Researcher: An arginine beside a phenylalanine marks this site on a HEAT repeat protein from Promicromonospora. The target sequence is: MSETWGLIDRHETVERIQGGDPIVATRSLLTLTHAETDVSWLEEFLVRLAVEHRCRNVRELAVTCIGHSARINGRVSNDAVYRSLRRFLVDDRLTARALNALSDIDAFTGRHWTSAEWILLQLSAMRVRLKHGDLWFWRS

The starting minibinder, 76 residues long, is: MNKFIEWFKKKYGNDYGKVKIKSLETLIKYIEELREVLLKTDDEETNNEALKIYDALSYQKDKIEFEEKKEKEKKQ

Modelled complex:
């Protein structure tokens, strides 16, 4: 069962994502990801957002939404998604979200990671965690 | 911070990826609560925390539904 985030106009939604309010941008990005039917276009847009958006929270959500797109659509359309996720995997702020997106691809699409591939992906994430200490384990 | 999020963190802890909720009904209920938070909040910290929980719980829900769908297709 899919959740409804509302009907969209792509151009208006993209404008809200690129606007000045981070909360409006993240809400609009979730809406776009669930509503957009052109998978290839959506994937390219998400990858660009993850690299270029000025707001860190939007860049982080864009990576999460790559995973959500894979869940929703059952596939990854652009090979560039895989290269981008591997790049994000070693990025200080995107590592955890990239791991989650790679897990989504494995669970919901026909592209499955071998045990060897998964170990190497996890080792890359471990290198980031060791580099930054306790970034991934915040005090509660 | 939103009261549902505070309650959730108190009950399940902060490591949302390790939280296991076996009831699909309970997952759907929590996801609906998080969707309401995401649609209404004007606080960035609340928004970010809600997104983390939403991603973790929706993964569990979607995986349960996906595996149930695969099981039905095998029996056809």
């Amino acid at each position: 069962m899919s959740e409804t985030w509302g009907l969209i106009d792509r151009h208006e939604t993209v404008e809200r994502i690129q606007g000045g309010d981070p909360i409006v941008a993240t809400r609009s990005l979730l809406t776009l990801t669930h509503a957009e039917t052109d998978v290839s276009w959506l994937e390219e847009f998400l990858v660009r957002l993850a690299v270029e958006h000025r707001c860190r929270n939007v860049r982080e959500l864009a990576v999460t939404c790559i995973g959500h797109s894979a869940r929703i659509n059952g596939r990854v359309s652009n090979d560039a998604v895989y290269r981008s996720l591997r790049r994000f995997l070693v990025d200080d702020r995107l590592t955890a979200r990239a791991l989650n997106a790679l897990s989504d691809i494995d669970a919901f699409t026909g592209r499955h990671w071998t045990s060897a591939e998964w170990i190497l992906l996890q080792l890359s994430a471990m290198r980031v965690r060791l580099k930054h200490g306790d970034l991934w384990f915040w005090r509660s | 911070m939103n009261k549902f999020i505070e309650w959730f963190k108190k009950k399940y802890g902060n490591d949302y990826g390790k939280v296991k909720i076996k009831s699909l009904e309970t997952l759907i209920k929590y996801i609906e609560e998080l969707r309401e938070v995401l649609l209404k909040t004007d606080d960035e910290e609340t928004n970010n925390e809600a997104l983390k929980i939403y991603d973790a719980l929706s993964y569990q829900k979607d995986k349960i539904e996906f595996e149930e769908k695969k099981e039905k297709e095998k029996k056809q």

How do they meet?

Modeller: Every structure and outcome here is computed, with no laboratory measurement behind it. That arginine, the target's Arg71, meets Asp55, Ser58, Tyr59 and Asp62 on the binder's third helix, with target Phe108 alongside. The binder's second helix lies against target Trp5 and Arg27.

Researcher: Call the best design so far the baseline. My colleague thinks replacing binder Glu44 with Ser and Asp55 with Pro weakens binding. Is that so?

Modeller: Yes, predicted binding is far weaker. In the baseline's third helix, Glu44 hydrogen-bonds to target Asn57, while Asp55 touches target Thr64, hydrogen-bonds to His68 and forms a salt bridge with Arg71. The new design cannot be placed reliably. Proline removes the charge and may distort the helix, though its effect is not isolated.

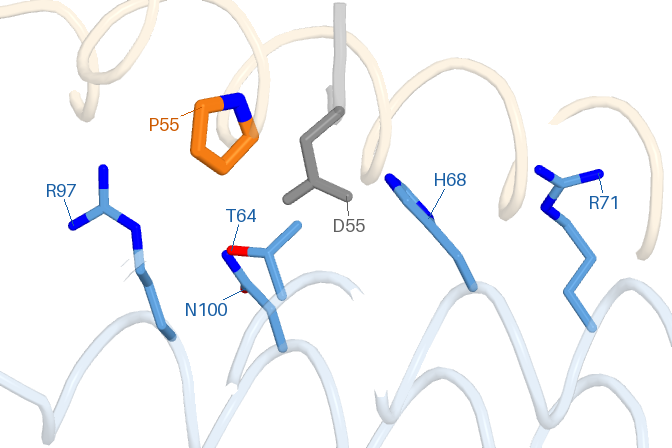
Binder Asp55 to Pro, with the old side chain gray, the new one orange, and target residues including Thr64, His68 and Arg71 blue. Here and below, any dashes link polar atoms that lie close in one sampled model; the text goes by what most predictions agree on, which may be fewer bonds.

Researcher: Is the binder worse after Asp15 to Asn, Leu38 to Ile, Lys52 to Trp and Ala56 to Val?

Modeller: No, it is predicted to bind better, and all four replacements enter the baseline. In the third helix, Lys52 only grazes target Arg97, whereas Trp52 rests against Ala96 and Arg97. Its broad ring plausibly covers that surface better, but no single replacement can claim the gain. Binder Asn15 brushes target Trp138, Ile38 keeps the backbone hydrogen bond to target Arg27, and Val56 makes no lasting contact.

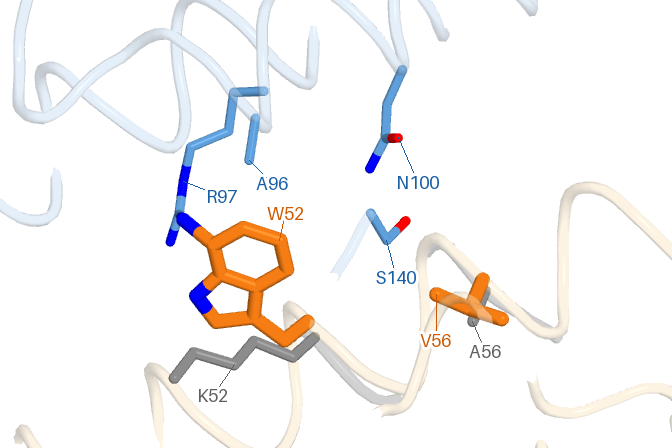
Binder Lys52 to Trp and Ala56 to Val, with target Ala96, Arg97, Asn100 and Ser140.

Researcher: True or false: Asn48 to His makes the binder weaker.

Modeller: False, modelled binding strengthens, and His48 is kept. Asn48, in the third helix, hydrogen-bonds to target Arg97. Histidine preserves that bond, adds one to target Glu60 and leans on Asn57. The larger polar side chain probably spans this patch better.

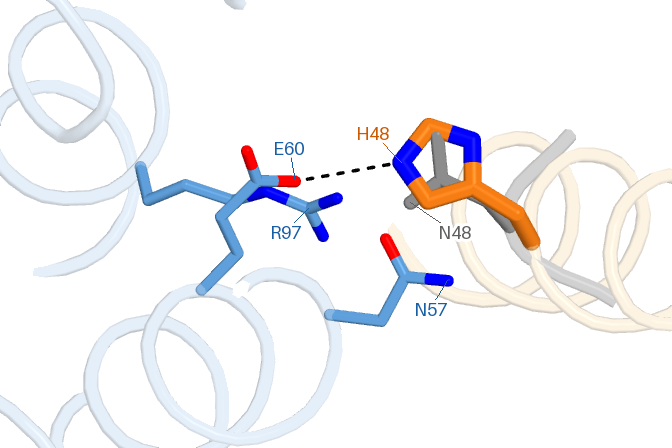
Binder Asn48 to His, with target Asn57, Glu60 and Arg97.

Researcher: My colleague expects Glu44 to Gln to bind more poorly than the baseline. Do you agree?

Modeller: No, predicted binding is comparable, so Glu44 stays. Both side chains lie against target Pro22 and Ile23, suggesting that the charge matters little beside these nonpolar residues.

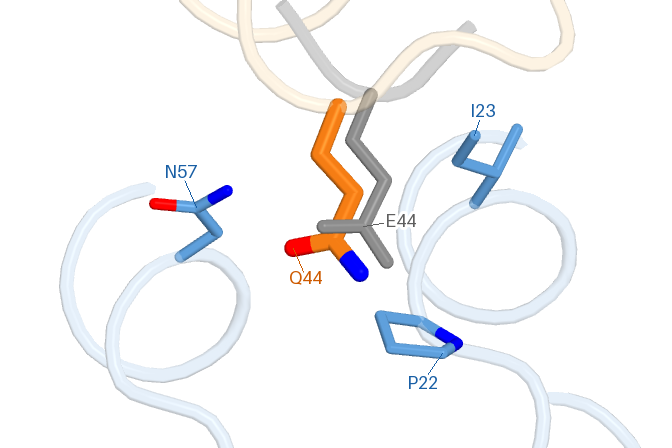
Binder Glu44 to Gln, with target Pro22, Ile23 and Asn57.

Researcher: Does Gly17 to Pro leave the binder worse off?

Modeller: No, it is expected to bind about the same, and Gly17 stays. This loop glycine makes a backbone hydrogen bond with target Ser140; proline instead touches target Phe137. Binder Arg35 also loses its bond to target Thr4. The new nonpolar contact may offset the losses.

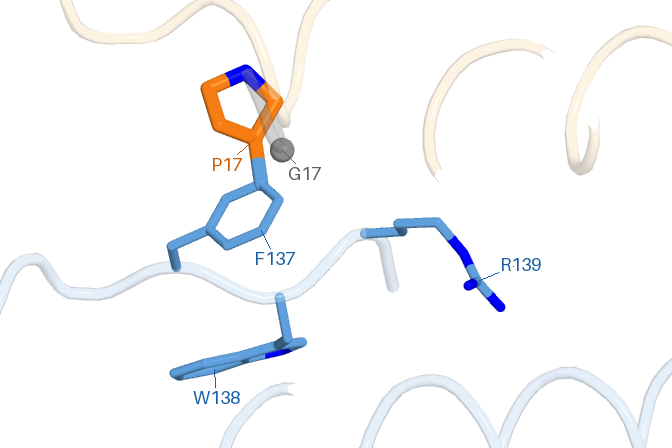
Binder Gly17 to Pro, with target Phe137, Trp138 and Arg139.

Researcher: True or false: Arg35 to Leu weakens the binder.

Modeller: False; computed binding barely shifts, and the baseline stands. Leucine at this second-helix position still meets target Trp5 but cannot make arginine's hydrogen bond to the Thr4 backbone. Binder Leu39 and Tyr54 also lose touch with Trp5, so this edge seems forgiving.

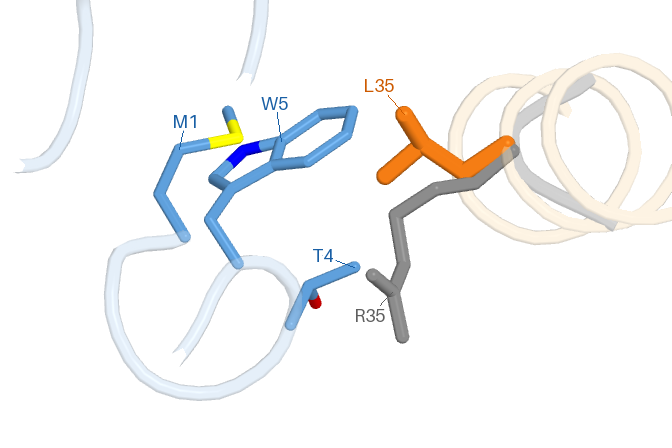
Binder Arg35 to Leu, with target Met1, Thr4 and Trp5.

Researcher: Would Ile28 to Leu, Leu39 to Ile, Leu51 to Met and Tyr59 to Ala weaken the binder, as my colleague suspects?

Modeller: Yes, by a large margin in the prediction, with no dependable binding arrangement. In the baseline, Ile28 has no steady contact, Leu39 meets target Trp5 and Arg27, and Leu51 sits among target Thr26, Leu30 and Leu61. Binder Tyr59 covers target Arg71, Phe108 and Arg139 and hydrogen-bonds to Ser103. Losing that ring is a plausible cause, though the other replacements may contribute. None is kept.

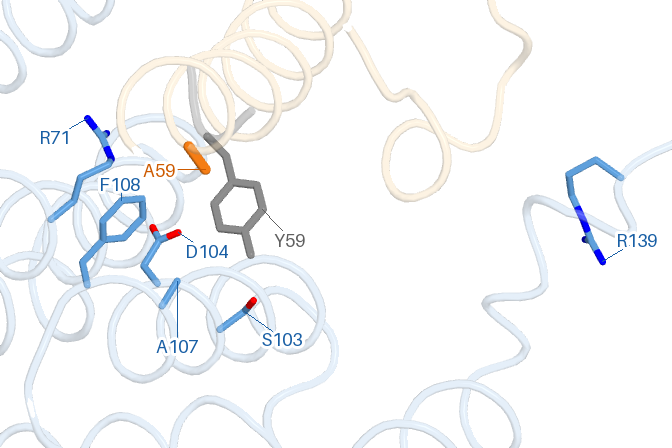
Binder Tyr59 to Ala, with target residues including Arg71, Ser103, Phe108 and Arg139.

Researcher: Is the binder worse than the baseline after Trp52 to Lys and Tyr59 to Trp?

Modeller: Yes, it is predicted to bind far worse, so both are dropped. Lys52 keeps contact with target Phe137 but exchanges Arg97 for Trp136. Trp59 retains tyrosine's packing partners, adds target Ala107, and hydrogen-bonds to Asp104 instead of Ser103. These contacts do not readily explain so large a fall.

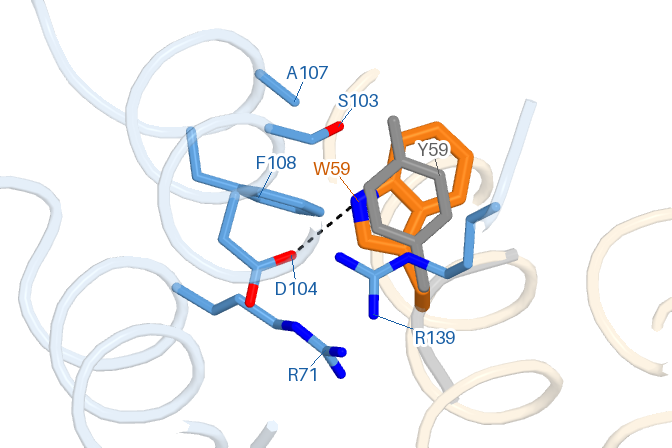
Binder Tyr59 to Trp, with target residues including Arg71, Asp104, Ala107 and Phe108.

Researcher: True or false: Asn14 to Glu, Glu44 to Arg, Lys63 to Glu and Phe66 to Tyr together weaken the binder.

Modeller: True, modelled binding becomes much weaker, and the baseline holds. Beforehand, loop residue Asn14 has no stable contact, Glu44 meets target Pro22 and Ile23, and Phe66 rests on target Phe108, which Lys63 just brushes. Afterwards, the binder's placement is uncertain. The charge reversals might be responsible, but the contacts cannot settle that.

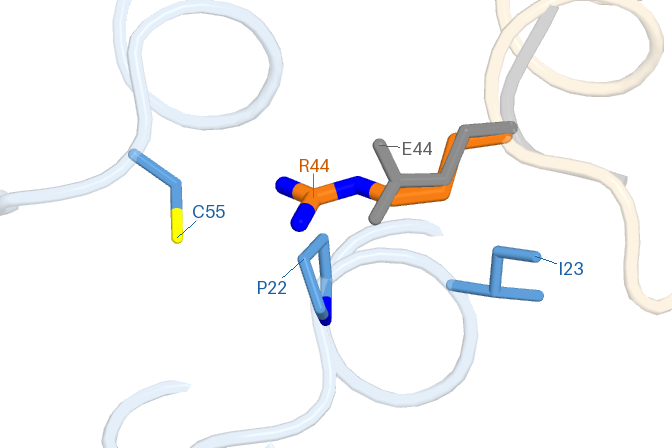
Binder Glu44 to Arg, overlaid on the earlier design's pose, with target Pro22, Ile23 and Cys55.

Researcher: My colleague thinks Asp62 to Phe alone gives a poorer binder. What is your opinion?

Modeller: The prediction agrees: binding is far poorer, with no trustworthy complex, so Asp62 stays. The aspartate lies against target Phe108 and forms a salt bridge with Arg71. Phenylalanine removes the charge and adds bulk, so this spot probably prefers a small acid despite its aromatic neighbour.

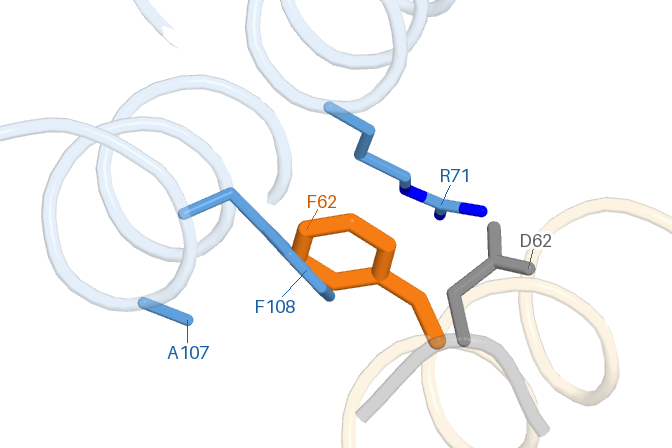
Binder Asp62 to Phe, overlaid on the earlier design's pose, with target Arg71, Ala107 and Phe108.

Researcher: Does the binder fare worse with Arg35 to Ser, Asp43 to Tyr, Trp52 to Met and Asp62 to Met?

Modeller: Yes, computed binding is far worse, and the design, lacking a reliable fit, is set aside. In the baseline, Arg35 meets target Thr4 and Trp5, loop residue Asp43 grazes target Ile23, and Trp52 covers target Arg97 and Phe137. Methionine cannot reproduce Asp62's salt bridge, which fits the phenylalanine result without proving the cause.

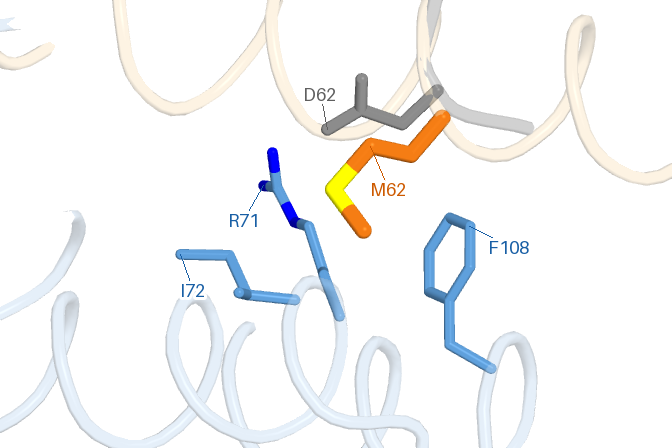
Binder Asp62 to Met, overlaid on the earlier design's pose, with target Arg71, Ile72 and Phe108.

Researcher: True or false: Tyr59 to Asn makes a weaker binder.

Modeller: True, it is predicted to be far weaker, and Tyr59 remains. No convincing bound arrangement emerges. Asparagine can form hydrogen bonds, but is probably too small to replace the ring against target Arg71, Phe108 and Arg139. Here the loss traces to position 59 alone.

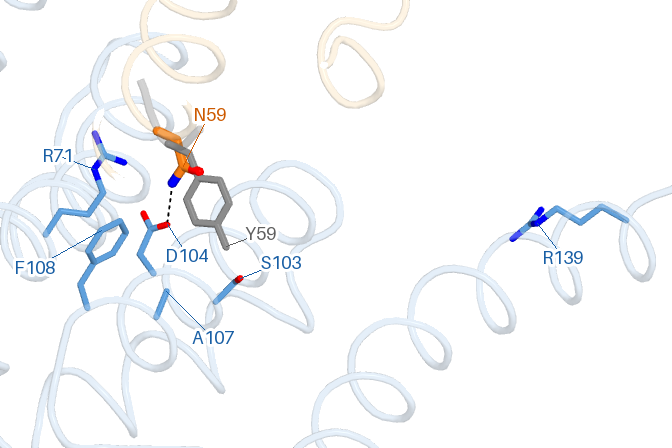
Binder Tyr59 to Asn, with target residues including Arg71, Ser103, Phe108 and Arg139.

Researcher: Is it true, as my colleague believes, that Leu51 to Gln with Val56 to Asp weakens the binder?

Modeller: No, expected binding is comparable, and the baseline is unchanged. Gln51 keeps target Leu61 but lets go of Thr26 and Leu30, while Asp56 only skims target Arg139, where valine rests. Elsewhere, some hydrogen bonds disappear, but binder Ile38 gains target Leu30 and binder Tyr54 gains target His34, which may compensate.

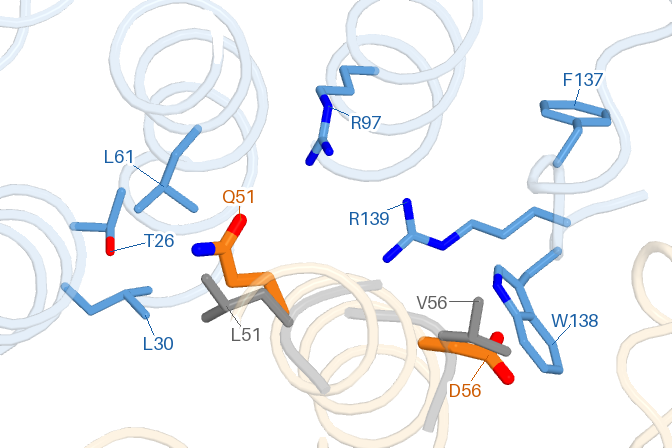
Binder Leu51 to Gln and Val56 to Asp, with target residues including Thr26, Leu30, Leu61 and Arg139.

Researcher: Is the binder worse after Ser58 to Thr and Lys61 to Arg?

Modeller: No, it is modelled to bind better, and both third-helix replacements join the baseline. Thr58 keeps serine's hydrogen bond to target Arg71 and, larger by a methyl group, also touches Met1. Arg61 forms a salt bridge with target Glu3, whereas lysine has no steady partner. Binder Arg35 and Tyr54 also gain contacts there. Engaging the target's amino terminus probably helps, though the credit belongs to the pair.

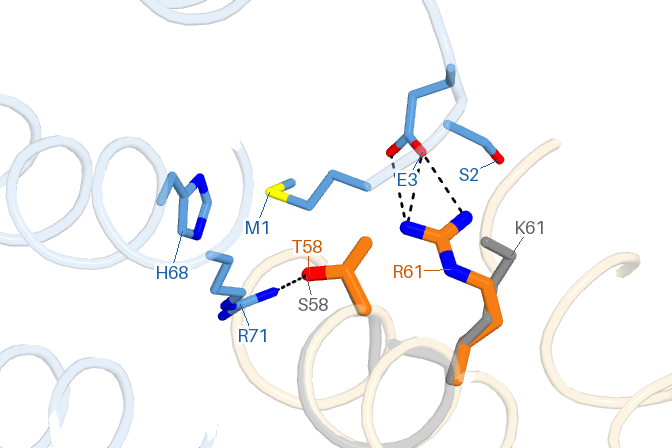
Binder Ser58 to Thr and Lys61 to Arg, with target residues including Met1, Glu3 and Arg71.

Researcher: True or false: Lys18 to Pro, Ile38 to Val, Asp43 to Glu and Tyr59 to Phe weaken the binder.

Modeller: True, predicted binding is weaker, so none is kept. Pro18 loses the loop lysine's faint contact with target Ser140, while positions 38 and 43 keep their partners. Phe59 retains target Phe108 but exchanges Arg139 for Arg71, Asp104 and Ala107. Binder Trp52 and Tyr54 lose some packing too. The missing hydroxyl may matter, but so may the stiffer loop.

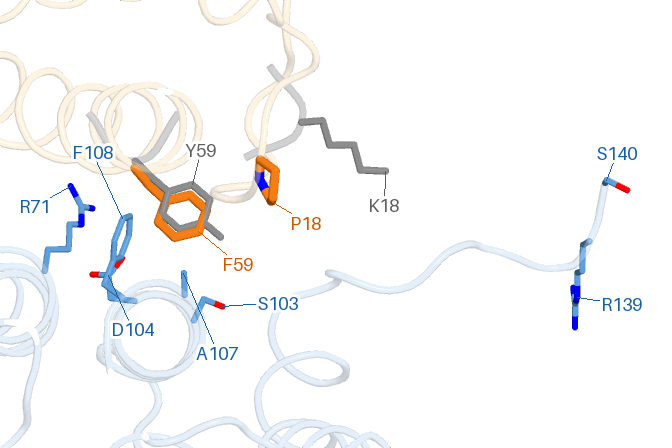
Binder Tyr59 to Phe and Lys18 to Pro, with target residues including Arg71, Phe108, Arg139 and Ser140.

Researcher: My colleague expects a poorer binder from Asn15 to Asp, His48 to Ile, Trp52 to Glu and Arg61 to Val. Do you?

Modeller: Yes, computed binding falls steeply, with no credible placement, and the baseline stays. Asn15 only brushes target Phe137, but the others do more. Isoleucine cannot make His48's hydrogen bonds, glutamate lacks Trp52's ring, and valine cannot pair with target Glu3. Any of these losses could contribute.

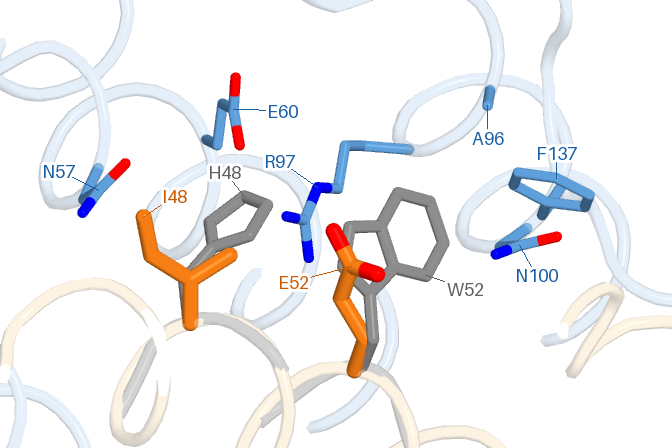
Binder Trp52 to Glu and His48 to Ile, overlaid on the earlier design's pose, with target residues including Glu60, Arg97 and Phe137.

Researcher: Do Leu39 to Phe and His48 to Gln make the binder worse?

Modeller: No, predicted binding is about the same, and neither is adopted. Phe39 keeps target Trp5 and the backbone bond to Arg27, and now also lies against that arginine. Gln48 retains target Asn57 but loses the bonds to Glu60 and Arg97. Either the added packing compensates, or those bonds are dispensable.

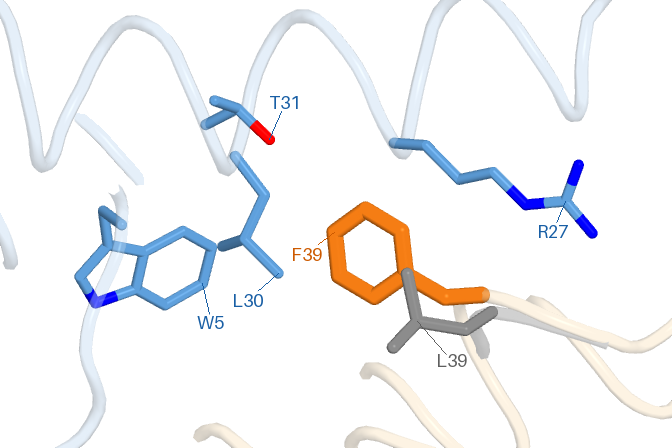
Binder Leu39 to Phe, with target Trp5, Arg27, Leu30 and Thr31.

Researcher: Which design is best overall?

Modeller: The one carrying Asn15, Ile38, His48, Trp52, Val56, Thr58 and Arg61, which is predicted to bind far better than the start, with a confidently modelled interface. Its sequence is: MNKFIEWFKKKYGNNYGKVKIKSLETLIKYIEELREVILKTDDEETNHEALWIYDVLTYQRDKIEFEEKKEKEKKQ

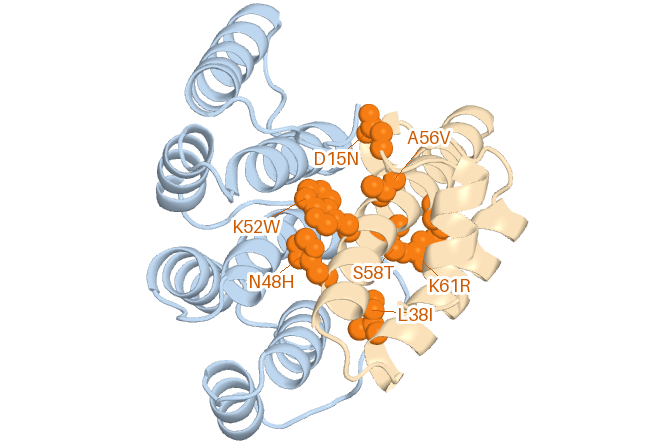
The final complex, with the target pale blue, the binder pale orange, and side chains that differ from the start as orange spheres.

Researcher: So what does this target want from a binder?

Modeller: The predictions favor a helix that brings acids to target Arg71 and aromatic rings to Phe108. The clearest evidence, from single replacements, supports a small acid at binder position 62, tyrosine at 59, and histidine over asparagine at 48. Combined replacements suggest keeping Asp55 by target Arg71, Trp52 against target Arg97 and Phe137, and Thr58 with Arg61 at target Met1 and Glu3.

The binder's second helix supplies packing against target Trp5 and backbone hydrogen bonds to Arg27. Leucine at binder position 35 is tolerated, as are proline at 17 and glutamine at 44. The predictions argue against a hydrophobic residue at 62 or a small one at 59 and, less certainly, against proline at 55 or giving up the ring at 52.